# Designing a minibinder against an Asgard group arginine decarboxylase

Target sequence: MEKQIIIVKGIGEGSTALSAFDDALHDAGIDNFNLVELSSIVPKNATIEIRDQFDIPYEVGQIQPVVLSHTESNEKGLEISAGLGWVLASEGGVFIEISGCFGEKECLENINLSLDDMVKRRTWNWDKNINTYTASTIVKDSFTSVVVCAVYTFSKI

Starting binder: QTEEELVEELVEQLEQVLDMVAFMFEGDDAYYVDYEVLDYDYDEEEGILDVDLELEFEDEIGPGEYKTIIAKYSARFDLKTGITKLTPQ

Folding the sequences together gives this model.
């Protein structure tokens, strides 16, 4: 059995913050899960893969473990971002979730700073590669949401 | 519905993913056994239910050999968004 983490992102709009978030989840292909957010630890021997959308069939309302970064706003002209960063080691790995009202550049800077700190706290056999995935946009005439999500799954067959 | 009934309902819904939590974080052959609610706090106005859980897992470490794993978790149920956050303590 293989531990698989699929990272997706989405951008959405709506009449409320919650409906914009739902639209961002729809854009990412994960709107029909009931999400359970986990703390930001990558289990040992997990594979991580980025996809344009989540493309594994699932039942509507299926409860799904995730690591989730998201920002919503209705302030026209405001730049909003969500991002995940991660580093891997033979012992496991860490995610960092960074989100807020700032652009992609600041999102990436905060990811890198946070991961550097998290790596220094652990005496693991770190892969030196820092990995990132971000969603950023400028808020227009409605609530806007950005989402980056790591979907924790596995295959038995 | 009492607060205790709400806690039980929400934790029982959460049980659906606890075999995956066991496999991902507690052991390669681990599976979920049971829960115990240690405490809870319900902020009805904000729609936030915080539950302290003790989860029991079993890990098969050899033929007919099992290791019991007791782990504490915090579960936050956001009733307005429908998102649950599950964090090991």
């Amino acid at each position: 059995m293989e531990k698989q983490i699929i990272i997706v992102k989405g951008i959405g709009e709506g009449s409320t913050a919650l409906s914009a978030f739902d639209d961002a989840l729809h854009d990412a292909g994960i709107d029909n899960f009931n999400l359970v957010e986990l703390s930001s630890i990558v289990p040992k021997n997990a594979t991580i893969e980025i996809r344009d959308q989540f493309d594994i069939p699932y039942e509507v309302g299926q409860i799904q473990p995730v690591v989730l970064s998201h920002t919503e706003s209705n302030e026209k002209g405001l730049e909003i971002s969500a991002g995940l960063g991660w580093v891997l080691a033979s012992e496991g790995g860490v995610f960092i979730e960074i989100s807020g009202c700032f652009g992609e550049k600041e999102c990436l800077e905060n990811i890198n700073l946070s991961l550097d700190d998290m790596v220094k706290r652990r005496t693991w056999n770190w892969d030196k590669n820092i990995n990132t995935y971000t969603a950023s946009t400028i808020v227009k005439d409605s609530f806007t949401s950005v989402v980056v999500c790591a979907v924790y799954t596995f295959s038995k067959i | 519905q009492t607060e205790e009934e709400l806690v039980e309902e929400l934790v029982e819904q959460l049980e659906q993913v606890l075999d995956m939590v066991a496999f991902m974080f507690e052991g390669d052959d681990a599976y979920y056994v049971d829960y115990e609610v240690l405490d809870y706090d319900y902020d009805e106005e904000e729609g936030i239910l915080d539950v302290d859980l003790e989860l029991e897992f079993e890990d098969e470490i050899g033929p007919g050999e099992y290791k019991t794993i007791i782990a504490k978790y915090s579960a936050r149920f956001d009733l307005k968004t429908g998102i649950t956050k599950l964090t090991p303590q």

All structures and binding effects described here come from computer predictions, not from measurements.

## 1. Binder position 85

Replacing Lys85 with Gln lowers predicted affinity. Both side chains rest against target Glu37 from the binder's fourth strand, but Gln removes a positive charge beside that acid, which may matter. Elsewhere, binder Asp28 loses its salt bridge to target Lys3. The starting design remains the parent.

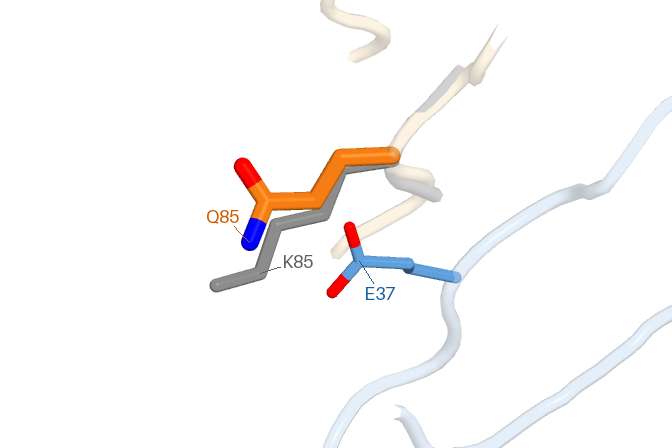
Lys85 to Gln beside target Glu37, with the old side chain in gray, the new one in orange and target residues in blue. Dashes in these pictures mark polar contacts in a single prediction; the discussion ignores those that don't recur across predictions.

## 2. Binder positions 25 and 84

Phe25 to Val with Thr84 to Arg gives a predicted loss. In the first helix, Phe25 lies against target Leu38 and Ile41, whereas the shorter Val makes no lasting contact. Arg84 preserves the backbone hydrogen bonds to target Leu35 and Glu37 and the contact with Val36. Losing the ring is the likelier cause, though neither replacement is tested alone.

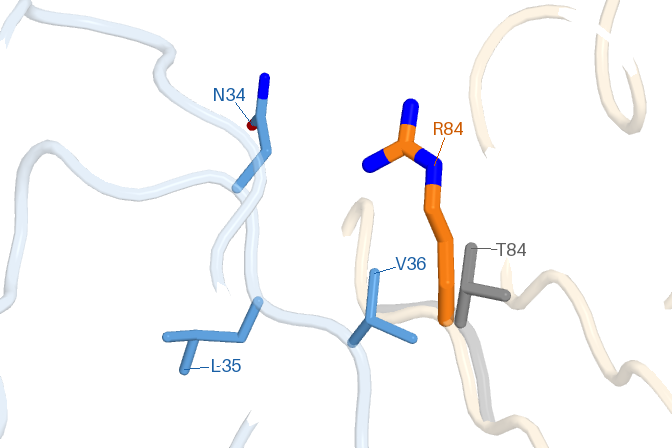
Thr84 to Arg, with target Asn34, Leu35 and Val36.

## 3. Binder position 24

With Met24 to Ala, predicted affinity is essentially unchanged. Met reaches from the first helix to target Lys3, Pro43 and Tyr152, while Ala touches Phe154 instead. A long side chain seems dispensable here, but the parent keeps Met.

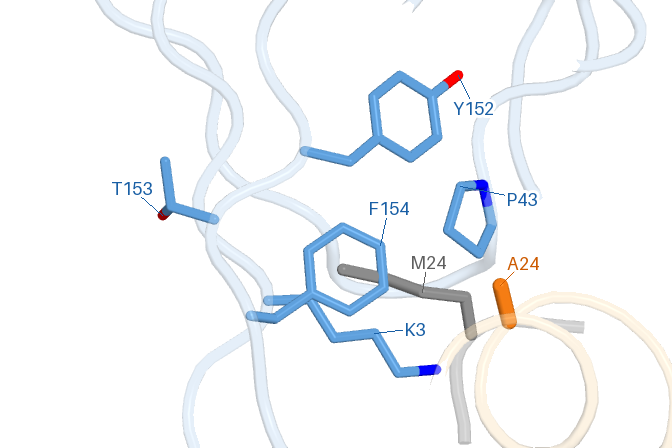
Met24 to Ala, with target Lys3, Pro43, Tyr152, Thr153 and Phe154.

## 4. Binder positions 13, 23, 83 and 85

The variant combining Gln13 to Pro, Phe23 to Leu, Ile83 to Leu and Lys85 to Thr is expected to be a weaker binder. Leu23 keeps target Phe154 but gives up Met1 and Lys3, including a backbone hydrogen bond. Leu83 retains target Phe21 and trades Glu37 for Leu35 and Leu68, while Thr85 stays against Glu37. Pro13, like Gln, only grazes target Ile63 and could distort the helix. The Asp28 salt bridge and the backbone bond from binder Thr84 to target Leu35 also disappear, leaving several possible causes.

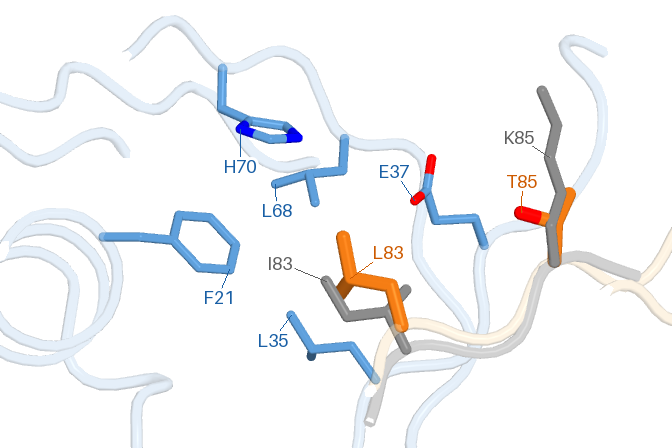
Ile83 to Leu and Lys85 to Thr, with target Phe21, Leu35, Glu37, Leu68 and His70.

## 5. Binder position 25

Phe25 to Tyr increases predicted affinity. The ring stays against target Ile41, exchanges Leu38 for Ser39, and gains a hydrogen bond to the Ser39 backbone. Tyr probably suits this target loop because it offers both a nonpolar face and a hydroxyl for an available backbone group. The gain comes despite loss of the Asp28 salt bridge and of binder Gln16's packing with target Ile63. This variant becomes the parent.

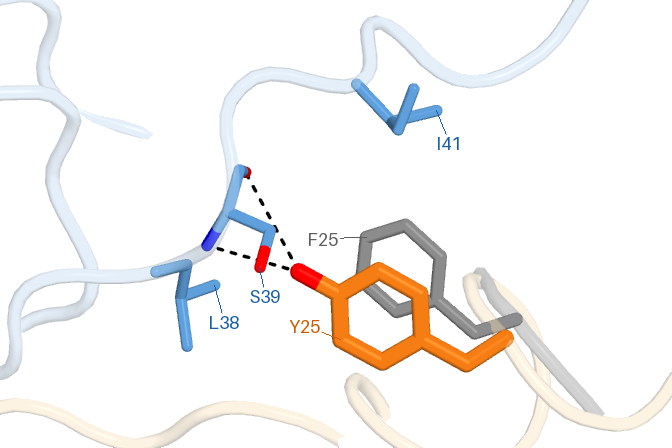
Phe25 to Tyr near target Leu38, Ser39 and Ile41, with the old binder superimposed on the new pose.

## 6. Binder positions 17, 20, 24 and 86

Val17 to Met, Met20 to Glu, Met24 to Leu and Leu86 to Ile together produce a large predicted loss. The variant cannot be placed reliably on the target, so its contacts are unknown. In the parent, Val17 meets target Ile63 and Pro65, Met24 meets Leu38 and Tyr152, and Leu86 pairs with the Glu37 backbone. Met20 sits among target Pro65, Tyr152, Phe154 and Ser155. A charge in that mostly nonpolar patch is a plausible but unproven cause.

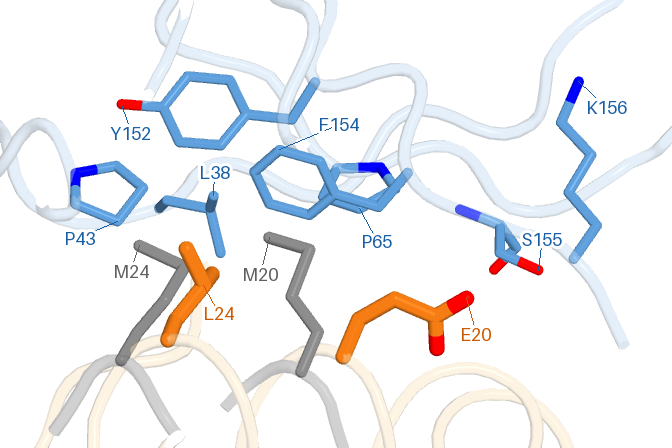
Met24 to Leu and Met20 to Glu, with target Leu38, Pro43, Pro65, Tyr152, Phe154, Ser155 and Lys156.

## 7. Binder position 16

For Gln16 to Met, predicted affinity is lower. Gln only skims target Ile63 and Ser155 from the first helix, while Met settles against Ile63, and binder Met24 gains target Phe154. These added contacts do not explain the loss, and the parent stands.

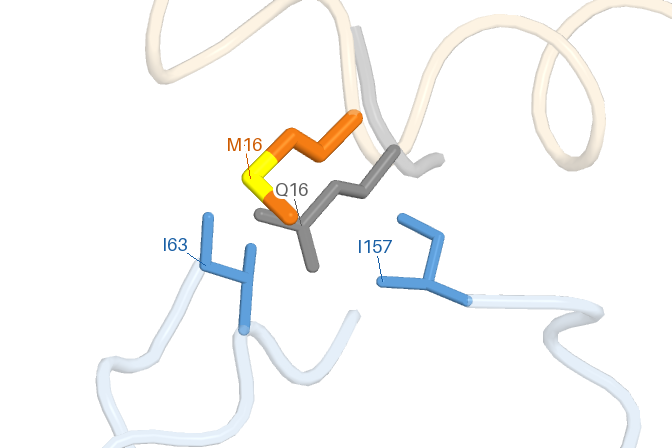
Gln16 to Met, with target Ile63 and Ile157.

## 8. Binder positions 20, 80, 81 and 85

Combining Met20 to Leu, Lys80 to Tyr, Thr81 to Phe and Lys85 to Asn decreases predicted affinity sharply. Leu20 holds target Pro65 and Phe154 but not Tyr152 or Ser155. In a binder loop, Tyr80 remains marginal at target Leu18, while Phe81 reaches Phe21 and His70. Asn85 still touches target Glu37, without Lys's charge. Binder Tyr25 and Ile83 lose their packing with target Ser39 and Leu35, respectively. The new aromatic contacts apparently fail to compensate, but no single replacement can be blamed.

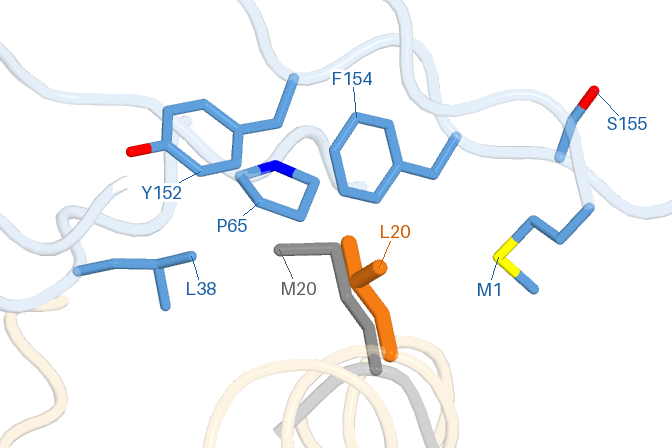
Met20 to Leu, with target Met1, Leu38, Pro65, Tyr152, Phe154 and Ser155.

## 9. Binder position 13

Gln13 to Met is expected to make a weaker binder. Either side chain only brushes target Ile63. Binder Gln16 and Thr81 gain target Ile63 and Leu18, but Met20 leaves Tyr152 and Tyr25 stops packing against Ser39. A nonpolar group seems to offer little at this edge of the interface.

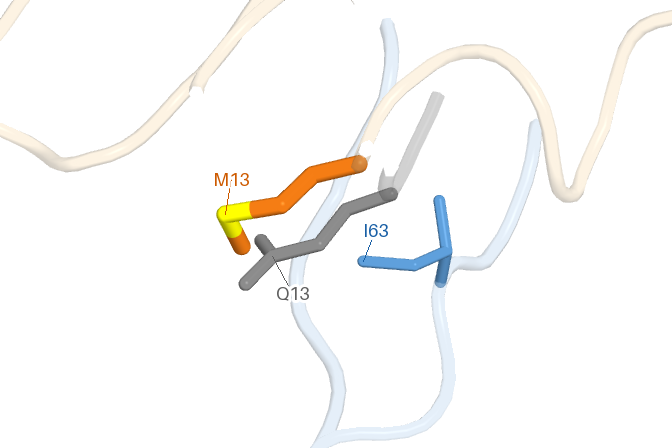
Gln13 to Met, with target Ile63.

## 10. Binder position 13

With Gln13 to Leu, predicted affinity decreases. Leu gets no firmer hold on target Ile63 than Gln does, though binder Gln16 gains that contact. The contacts give no clear reason for the loss. As with Met, an exposed helix position may simply suit polar Gln better.

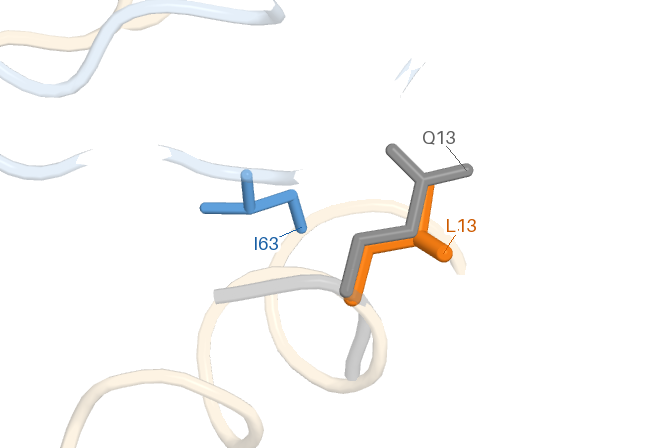
Gln13 to Leu, with target Ile63.

## 11. Binder positions 16, 23, 85 and 86

Gln16 to Ile, Phe23 to Tyr, Lys85 to Arg and Leu86 to Phe give a much lower predicted affinity. Ile16 rests on target Ile63, Arg85 forms a salt bridge with Glu37, and Phe86 keeps the backbone pairing. Tyr23 hydrogen-bonds to target Lys3 and touches Pro43, but leaves Met1 and Phe154. Binder Val17 loses target Ile63, and Tyr25 loses Ile41 while adding a hydrogen bond to Ser39. The new polar bonds may not repay the lost nonpolar packing.

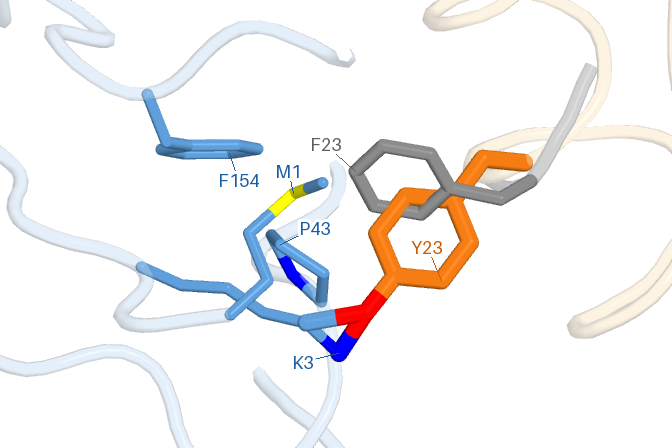
Phe23 to Tyr, with target Met1, Lys3, Pro43 and Phe154.

## 12. Binder positions 23 and 26

Phe23 to Trp with Glu26 to Ile brings a predicted gain. Trp keeps target Met1 and exchanges Lys3 and Phe154 for Lys156, where its broad ring could cover the lysine's hydrocarbon stem. Binder Asp28 recovers its salt bridge with target Lys3 and also touches Met1. Neither Glu nor Ile at helix position 26 holds the target, so Trp is the more obvious contributor, although an indirect effect is possible. Both replacements enter the parent.

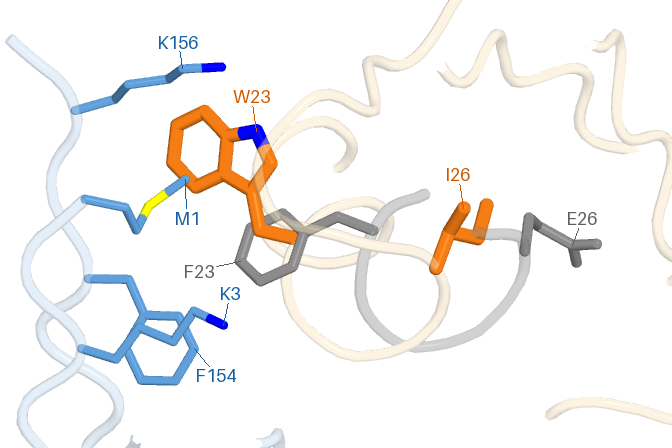
Phe23 to Trp and Glu26 to Ile, with target Met1, Lys3, Phe154 and Lys156.

## 13. Binder positions 21 and 40

After Val21 to Ile and Tyr40 to Trp, predicted affinity is lower. Helix position 21 still only grazes target Leu38, and position 40, in the first strand, stays off the interface. Other contacts shift: binder Val17, Trp23 and Met24 gain target Val36, Lys3 and Pro43, while Leu14 loses Val36, Met20 loses Tyr152 and Met24 loses Leu38. The helix may be seated less well, but which replacement is responsible is unclear.

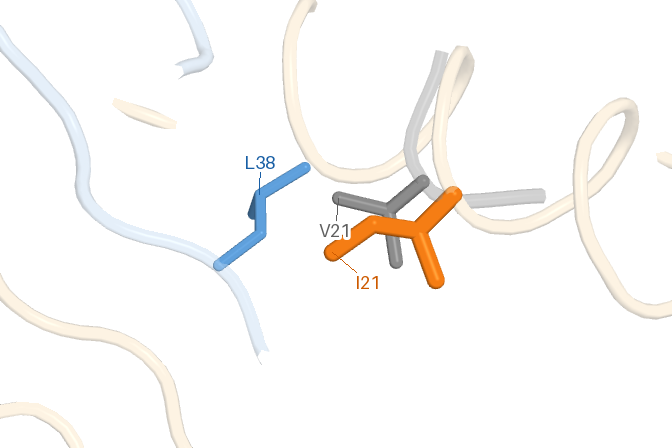
Val21 to Ile, with target Leu38.

## 14. Binder position 29

Asp29 to Glu leaves predicted affinity about where it was. From this binder loop, either acid makes only glancing contact with target Lys156, and the extra length creates no salt bridge. The parent keeps Asp.

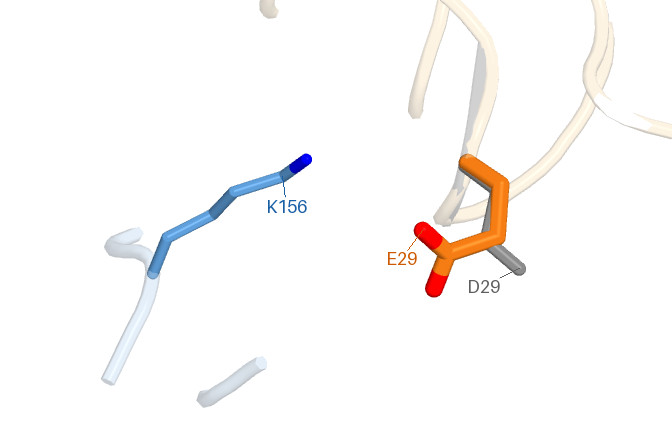
Asp29 to Glu, with target Lys156.

## 15. Binder positions 17, 21, 58 and 88

The variant with Val17 to Ile, Val21 to Ile, Glu58 to Lys and Pro88 to Asn is expected to be a stronger binder. Ile17 keeps target Ile63 and Pro65, and Ile21 now sits firmly against Leu38. Position 58 remains off the interface, and Asn88 drops Pro's faint contact with target Ser39. Binder Gln13 and Leu86 gain target Ile63 and Val36, while Met20 loses Tyr152 and Thr84 loses Val36. The slightly larger helix side chains may fill the interface better, though Ile21's appearance in variant 13 suggests that its value depends on context. The new parent carries all four replacements.

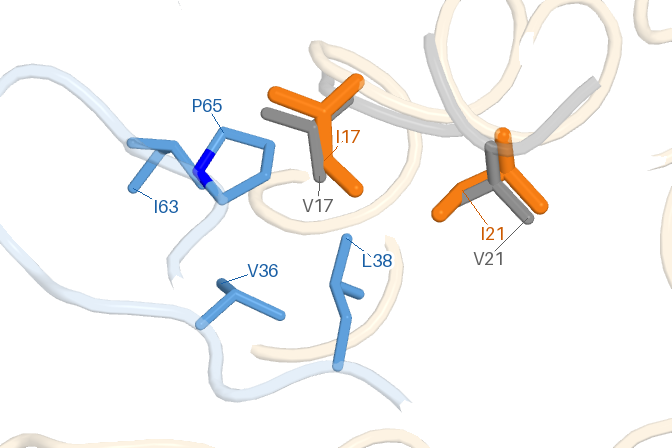
Val17 to Ile and Val21 to Ile, with target Val36, Leu38, Ile63 and Pro65.

## 16. Binder positions 17 and 46

Ile17 to Leu with Glu46 to Asn causes a large predicted loss. Leu17 leaves target Ile63 and Pro65 for Val36, while loop position 46 has no lasting contact either way. Binder Gln13, Trp23 and Met24 lose target Ile63, Lys156 and Leu38, although Tyr25 gains Pro43 and a hydrogen bond to the Ile41 backbone, and Thr81 gains Leu18. Leu branches farther from the backbone than Val or Ile, which may reposition the helix. Neither replacement is kept.

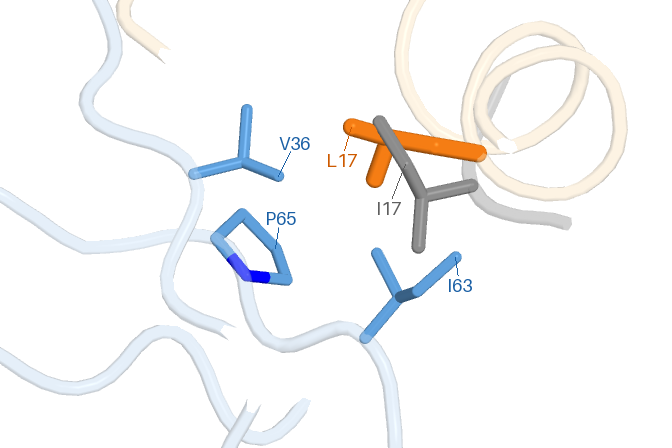
Ile17 to Leu, with target Val36, Ile63 and Pro65.

## The final design

Variant 15 is the best overall, with a confidently modelled interface and much higher predicted affinity than the start. It carries Ile17, Ile21, Trp23, Tyr25, Ile26, Lys58 and Asn88.

Final binder: QTEEELVEELVEQLEQILDMIAWMYIGDDAYYVDYEVLDYDYDEEEGILDVDLELEFKDEIGPGEYKTIIAKYSARFDLKTGITKLTNQ

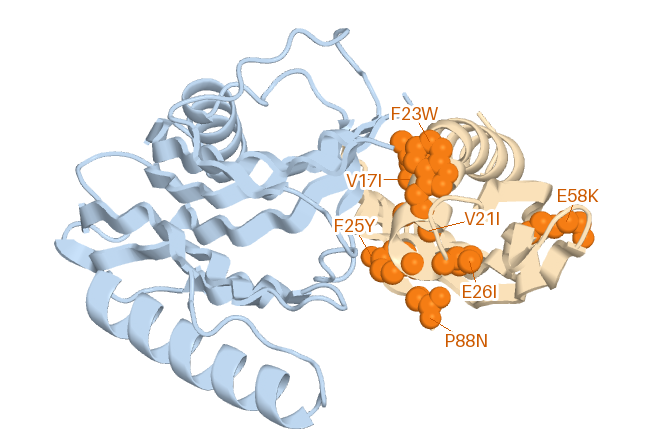
The final complex, with the target in pale blue, the binder in pale orange and side chains that differ from the start as orange spheres.

## What this target wants

The predictions favor a largely nonpolar helix face alongside a paired strand. On the binder helix, Leu14 covers target Val36, beta-branched Ile17 fits Ile63 and Pro65, Met20 meets Pro65 and Phe154, and Ile21 reaches Leu38. Position 24 tolerates Met or Ala. The best-supported single replacement is Tyr25, with its ring against target Ile41 and a hydrogen bond to the Ser39 backbone. Trp23, tested only together with Ile26, lies against target Met1 and Lys156, and nearby binder Asp28 pairs with Lys3.

On the binder strand, Thr84 and Leu86 bond to the backbone of target Leu35 and Glu37, Ile83 supplies nonpolar packing at Phe21 and Leu35, and Lys85 is preferred to Gln beside Glu37.

The predictions argue against replacing binder Gln13 or Gln16 with nonpolar residues. With less certainty, because these changes came in combinations, they also disfavor Leu at 17, Glu or Leu at 20, and a small side chain at 25. Added contacts alone do not guarantee a predicted gain, particularly when existing packing is lost along the way.